What does a binder meet when it settles on this target? The target is low calcium response locus protein H from Endozoicomonas, and the surface in question is built mostly from helices, with a short loop contributing. It mixes greasy patches, aromatic rings and charged side chains, so a partner needs both non-polar bulk and well-placed polar groups. The binder is a minibinder of 80 residues. Everything here, structures and outcomes alike, comes from computation; nothing has been measured in a laboratory.

Target sequence: MERPVSGDKPTAAEASTDEWLSYLKYGGTLGKLRKVNSEQMEAIYSVGYGHFDIGQYAEALRVFRYLAMLDHWNARYFLAIGYCLYQLKHYADAVPALSYAERLDKQDPRPSLCMTECFISLKNRKLAKKALAEAIKRLNVSKDWNEERKQAKQLKHYLLNQSGRS

Starting binder, the first parent sequence: DDDDEDFENYLMLVIVFAALSGNPEIQEFVKENKKRLKKKKSIEAALVALLAALTTLESGGDYKKAFKKLKKKFDEIMGK

Predicted structure:
Amino acid sequence: MERPVSGDKPTAAEASTDEWLSYLKYGGTLGKLRKVNSEQMEAIYSVGYGHFDIGQYAEALRVFRYLAMLDHWNARYFLAIGYCLYQLKHYADAVPALSYAERLDKQDPRPSLCMTECFISLKNRKLAKKALAEAIKRLNVSKDWNEERKQAKQLKHYLLNQSGRS
Amino acid sequence: DDDDEDFENYLMLVIVFAALSGNPEIQEFVKENKKRLKKKKSIEAALVALLAALTTLESGGDYKKAFKKLKKKFDEIMGK
Repeated sequence: MERPVSGDKPTAAEASTDEWLSYLKYGGTLGKLRKVNSEQMEAIYSVGYGHFDIGQYAEALRVFRYLAMLDHWNARYFLAIGYCLYQLKHYADAVPALSYAERLDKQDPRPSLCMTECFISLKNRKLAKKALAEAIKRLNVSKDWNEERKQAKQLKHYLLNQSGRS
Repeated sequence: DDDDEDFENYLMLVIVFAALSGNPEIQEFVKENKKRLKKKKSIEAALVALLAALTTLESGGDYKKAFKKLKKKFDEIMGK
């Protein structure tokens, strides 16, 4: 990859610190500042899941990280980051991204389910149960999410029998 | 808005982007200041920390000068 050419400026460097802080305070996104439209964002998103689908999780993570920088209000990007970090077994790092996705979209059970799996892998049964309870709460107010409902039932069964392996 | 919701969103973003940067300098900065941020709940300080994290993540080059400036601004807002 080429080095930046002399005279090229990152978008963060194009605005003064005070101007960018003000812009962020009022809900602005870097993507709007750089005029990246929704069609471009969706195309990049598709590239990220192209990598994810073939097990290239580190590559996918870099794409979703870029999208999250451009639009830090889009829950899908932080959920995708969490999925990538989970697959990379970076469970503790996945939790903040999933927690933020959970805050942004209060109807989506998927961040809570992924956090349940992260906390199981971190051997934190208390936090796993708390995350699962939030996922079940979200599932109970929707008729969608059939695969997620099946996942929640499996996780609930697992946590009831957490040391049941022979 | 000045509510706790906005502060929590920005604090979570700081933590996320510091982790994603893979940069020890911003990660240590966030680790050392997380408690101070939670106690004071300064949206402005959280936004400065967020910009610092984004600067280290976006760096295809010279992030250190910008990071030092943002760290100084952070300290001014936090009262030391």

The binder's helix 1 runs past the target's Arg103, Tyr100, Pro96 and Phe78, while its helix 3 lies near Leu21, Leu24 and Met69. Helix 4 adds a salt bridge from Lys73 to the target's Asp18.

What happens with Glu8Met + Ala66Asp, the first substitution in helix 1 and the second in helix 4?

Prediction: this variant scores above the parent sequence and replaces it. Residue 8 packs against the target's Arg103 both before and after, and Asp66 only grazes Ala13, where Ala66 had no steady contact. The contacts therefore don't explain the gain, and the two substitutions can't be separated.

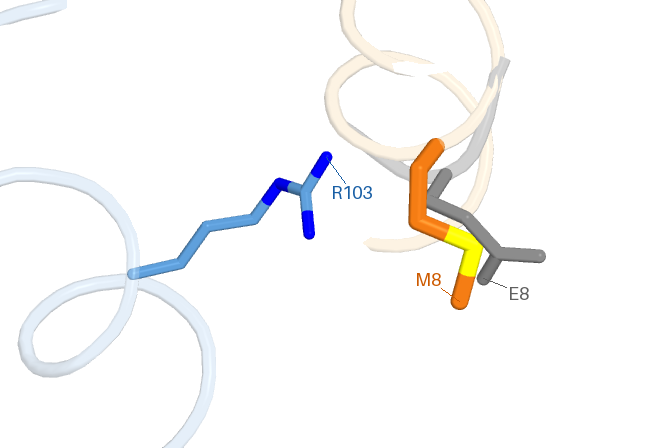
Glu8Met beside the target's Arg103, with the old side chain gray, the new one orange and the target residue blue. Only one of the repeated predictions is pictured each time, with dashes for its possible hydrogen bonds; some don't hold up in repeat predictions, and the text doesn't count them.

Now take Phe17Met + Ala19Leu, both in helix 1. Does a flexible chain serve as well as a ring, and does more bulk help nearby?

Prediction: the variant scores below the parent sequence, which stays. Phe17 packs on the target's Ala68, Met69 and Phe78; Met17 loses Ala68. Leu19 presses on Asp93, perhaps a poor match of greasy against charged. The binder's Asn9 also loses Trp73 and Tyr100.

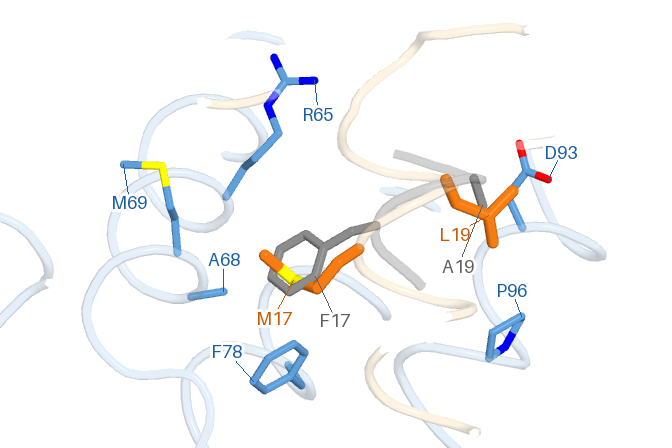
Phe17Met and Ala19Leu, with target residues including Met69, Phe78 and Asp93.

How much can a small trim matter? Consider Ile15Val in helix 1 + Asp66Ala in helix 4.

Prediction: it scores far below the parent sequence, which is kept. Ile15 packs on the target's Pro96, and Val15 is slightly smaller, which may weaken that contact. But the model finds no dependable placement for this variant, so its contacts can't be read, and the share of each substitution is unknown.

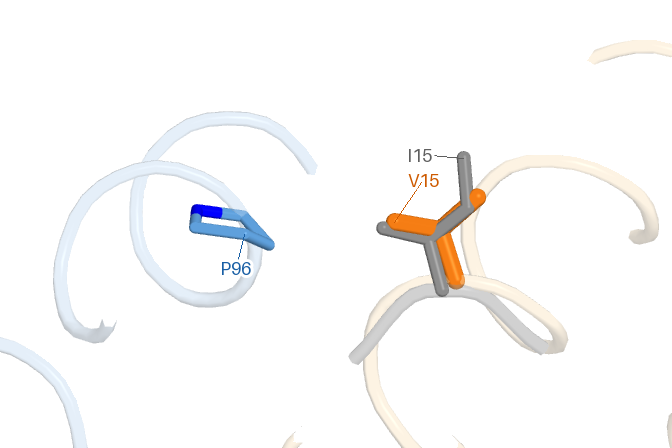
Ile15Val near the target's Pro96.

What does a single hydroxyl do? Try Tyr10Phe in helix 1 + Asp62Phe in a loop.

Prediction: far below the parent sequence, which remains. Tyr10's side chain hydrogen-bonds to the backbone of the target's Leu24 and packs on Trp73. Phe10 keeps the ring but cannot make that bond, a likely cost. Asp62 has no steady target contact, and the variant's own pose is too uncertain to interpret.

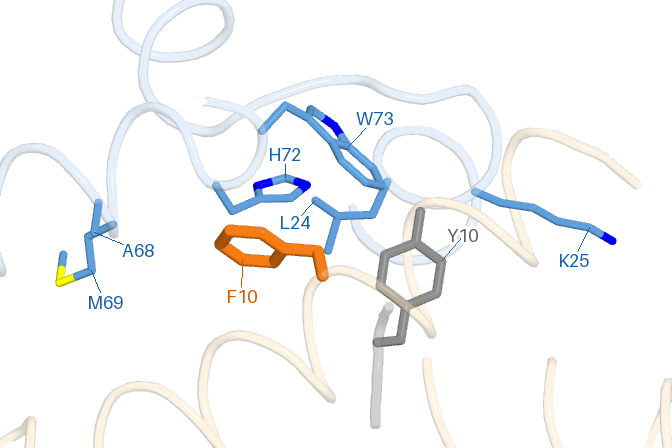
Tyr10Phe laid onto the earlier design's pose, near the target's Leu24, His72 and Trp73.

Would larger rings fill helix 3 better? The variant is Leu47Phe + Leu57Phe.

Prediction: it scores far below the parent sequence, so nothing carries forward. Phe47 keeps the target's Leu24 and Lys25 and adds Leu21. Phe57, however, only brushes Arg65 and Met69, on which Leu57 packs firmly. Perhaps the bulkier ring fits badly there, though the pair leaves this unproven.

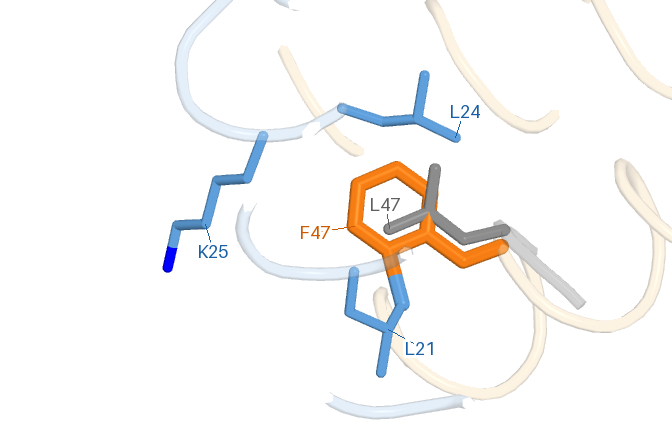
Leu47Phe with the target's Leu21, Leu24 and Lys25.

Back to helix 1: can leucine stand in for phenylalanine? Here Phe17Leu comes with Asp66Thr in helix 4.

Prediction: the score falls far below that of the parent sequence, which stays in place. Leu17 loses all steady contact with the target's Ala68, Met69 and Phe78, plausibly because it is smaller and lacks the ring. Elsewhere on the binder, Asn9 loses Trp73 and Tyr100, and Ile15 loses Pro96. Thr66 gives up only a faint touch on Ala13.

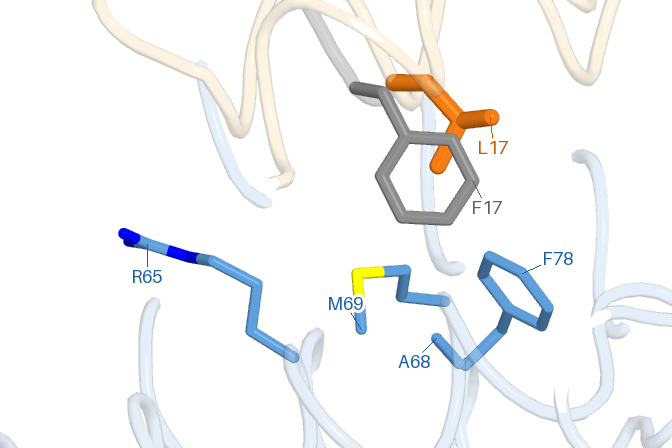
Phe17Leu with the target's Arg65, Ala68, Met69 and Phe78.

What if helix 4 takes two histidines side by side, Lys69His + Leu70His?

Prediction: far below the parent sequence, which is retained. Lys69 forms a salt bridge with the target's Glu14, and Leu70 lightly touches Thr17. Histidine is a less dependable positive charge than lysine, which may cost the bridge. No trustworthy pose emerges to confirm it.

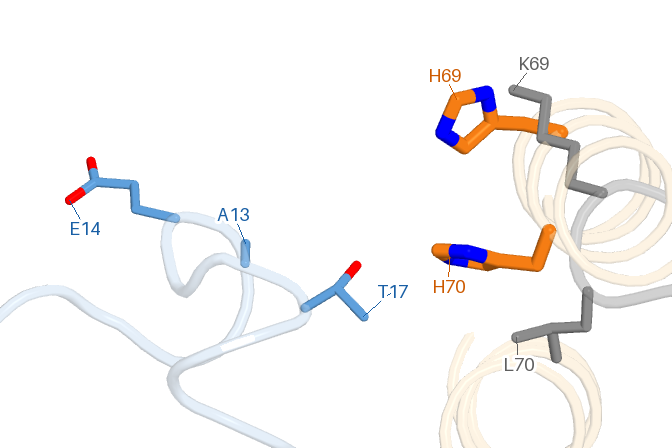
Lys69His and Leu70His near the target's Ala13, Glu14 and Thr17.

Is a small polar side chain enough in the middle of helix 1? The variant is Met12Ser + Asp62Gly, the latter in a loop.

Prediction: it scores far below the parent sequence, and the parent stays. Met12 packs on the target's Ser99, Tyr100 and Arg103; serine is probably too short and polar to replace that cover. Asp62 has no steady contact to lose, and the new pose is unreliable.

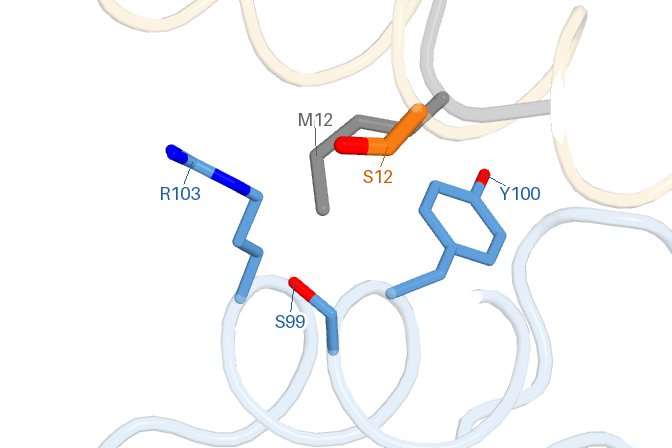
Met12Ser with the target's Ser99, Tyr100 and Arg103.

Does side-chain shape count when size is unchanged? Leu13Ile joins Tyr10Phe, both in helix 1.

Prediction: again far below the parent sequence, which is unchanged. Leu13 packs on the target's His72, Phe78 and Tyr100, and isoleucine carries the same bulk branched differently. Phe10 lacks the hydroxyl that reaches Leu24's backbone, so that loss may contribute. Without a settled pose, the two effects stay tangled.

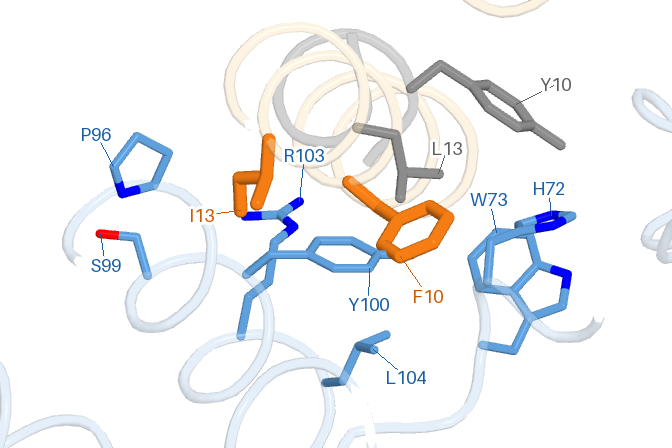
Tyr10Phe and Leu13Ile laid onto the earlier design's pose, with target residues including His72, Trp73 and Tyr100.

Next, Phe17Ile in helix 1 + Leu47Pro in helix 3. What might each do?

Prediction: the variant scores far below the parent sequence, which holds. Proline commonly disrupts helices, so Leu47Pro may disturb more than its own packing on the target's Leu24 and Lys25. Ile17 also lacks the ring that meets Ala68, Met69 and Phe78. The pose is too unsure to divide the blame.

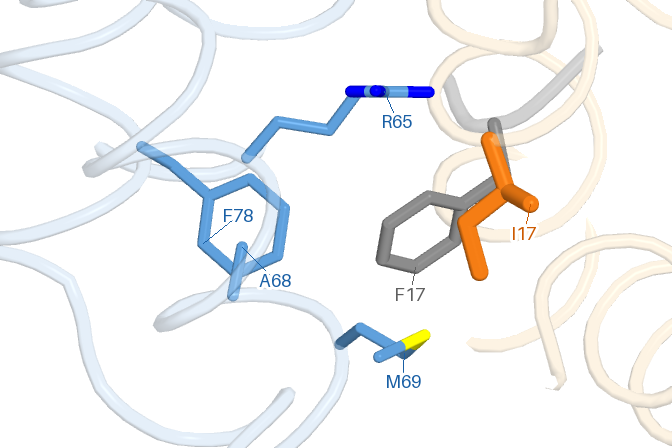
Phe17Ile with the target's Arg65, Ala68, Met69 and Phe78.

Suppose two polar links change together: Tyr10Phe in helix 1 + Glu58Gln in helix 3.

Prediction: it scores below the parent sequence, so the parent remains. Phe10 still packs on the target's Trp73 and gains Lys25, but the hydrogen bond to Leu24's backbone is gone. Gln58 is uncharged, so Glu58's salt bridge with Arg34 goes too, leaving faint touches on Arg34 and Met69. Either loss could account for the drop.

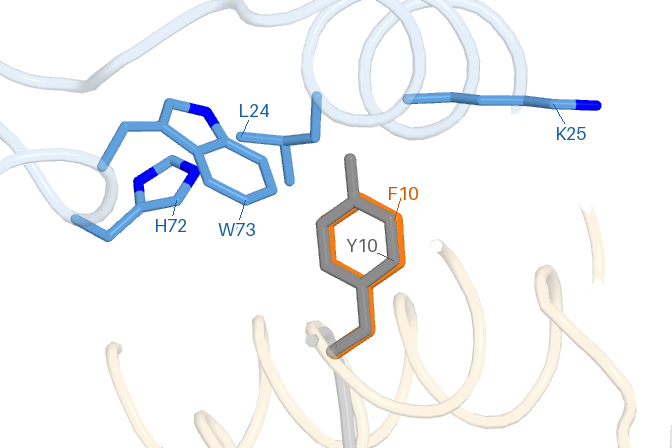
Tyr10Phe with the target's Leu24, Lys25, His72 and Trp73.

How does Leu47Phe in helix 3 fare with Asp66Thr in helix 4?

Prediction: far below the parent sequence, which stays. Phe47 holds the target's Leu24 but loses Lys25, and Thr66 drops the light touch on Ala13. These modest changes hardly explain so large a fall.

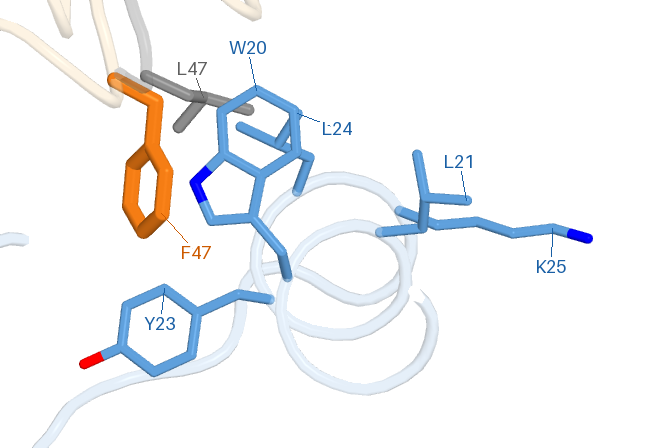
Leu47Phe with target residues including Leu21, Leu24 and Lys25.

Can more charge and more bulk help helix 1? The variant is Asn9Asp + Met12Phe.

Prediction: it scores far below the parent sequence, which is kept. Yet Asp9 swaps a hydrogen bond for a salt bridge with the target's Arg103, and Phe12 keeps Ser99, Tyr100 and Arg103. The one listed loss is Met8's packing on Arg103, so the contacts leave the result largely unexplained.

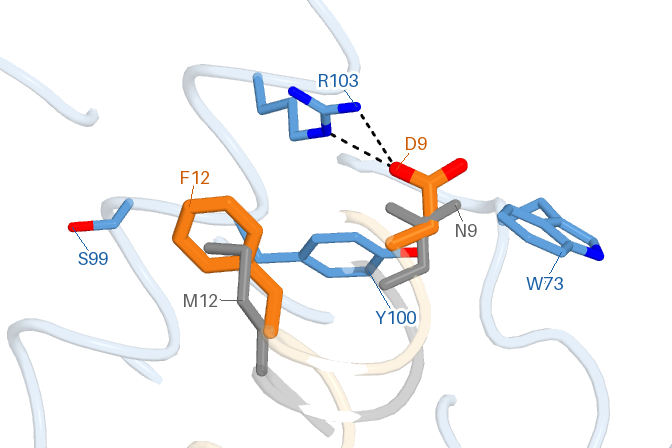
Asn9Asp and Met12Phe with the target's Trp73, Ser99, Tyr100 and Arg103.

And helix 3 with one new ring and one flexible chain, Leu50Phe + Leu57Met?

Prediction: this variant scores far above the parent sequence and becomes the new parent. Leu50 had no steady target contact; Phe50 packs on Leu24 and His72. Met57 keeps Arg65 and Met69, and its backbone now hydrogen-bonds to Arg65. The binder's Tyr10 also gains packing and a hydrogen bond with His72. Added aromatic surface may help, but the pair shares the credit.

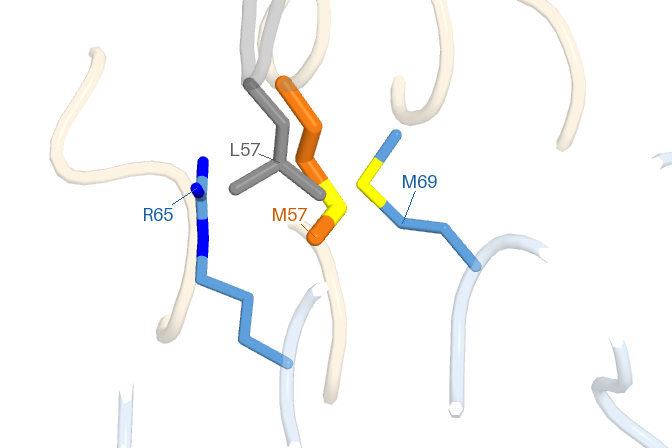
Leu57Met with the target's Arg65 and Met69.

Finally, what if both rings give way to leucine, Phe17Leu in helix 1 + Phe50Leu in helix 3?

Prediction: far below the parent sequence, which stands. Phe17 covers the target's Ala68, Met69 and Phe78, and Phe50 covers Leu24 and His72; losing aromatic bulk at both places is a likely handicap. The variant has no reliable pose to show what remains.

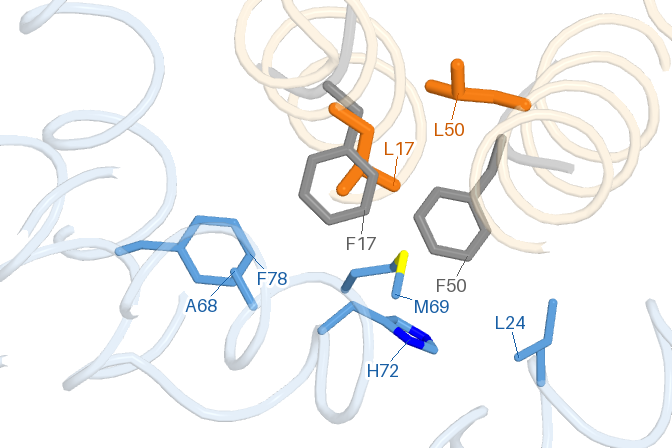
Phe17Leu and Phe50Leu with the target's Leu24, Ala68, Met69, His72 and Phe78.

The best design overall is therefore the start plus Glu8Met, Ala66Asp, Leu50Phe and Leu57Met, predicted to score far above the start.

Final binder: DDDDEDFMNYLMLVIVFAALSGNPEIQEFVKENKKRLKKKKSIEAALVAFLAALTTMESGGDYKKDFKKLKKKFDEIMGK

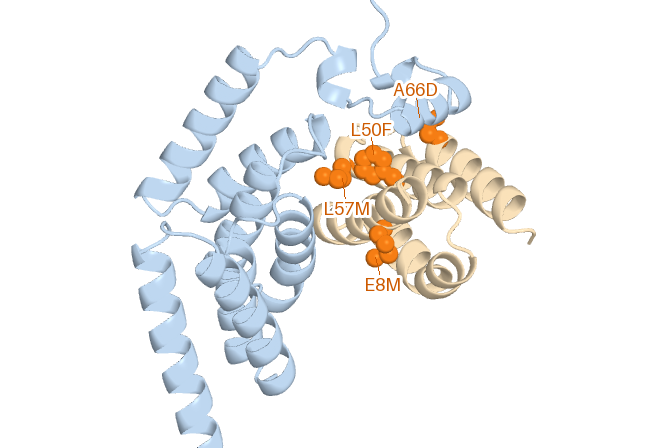
The whole final complex, target pale blue and binder pale orange, with side chains that differ from the start as orange spheres.

So what does this target want? The predictions favor a helix 1 with phenylalanine at 17, against Ala68, Met69 and Phe78: methionine, leucine and isoleucine all appear in variants that score lower. They favor tyrosine at 10, a ring with a hydroxyl, since every variant with phenylalanine there falls. Non-polar side chains at 12, 13 and 15 cover Tyr100, Phe78 and Pro96, and the substitutions tried there all sit in losing pairs.

On helix 3, leucine at 47 looks safer than phenylalanine or proline. Phenylalanine at 50 and methionine at 57 look promising together, while phenylalanine at 57 appears only in a losing pair. Charge seems worth keeping where it meets its opposite: Glu58 with Arg34, Lys73 with Asp18. What to avoid, tentatively, is shrinking the greasy contacts, dropping Tyr10's hydroxyl or putting proline within a helix. Because substitutions came in pairs, each lesson is a lead to test one change at a time.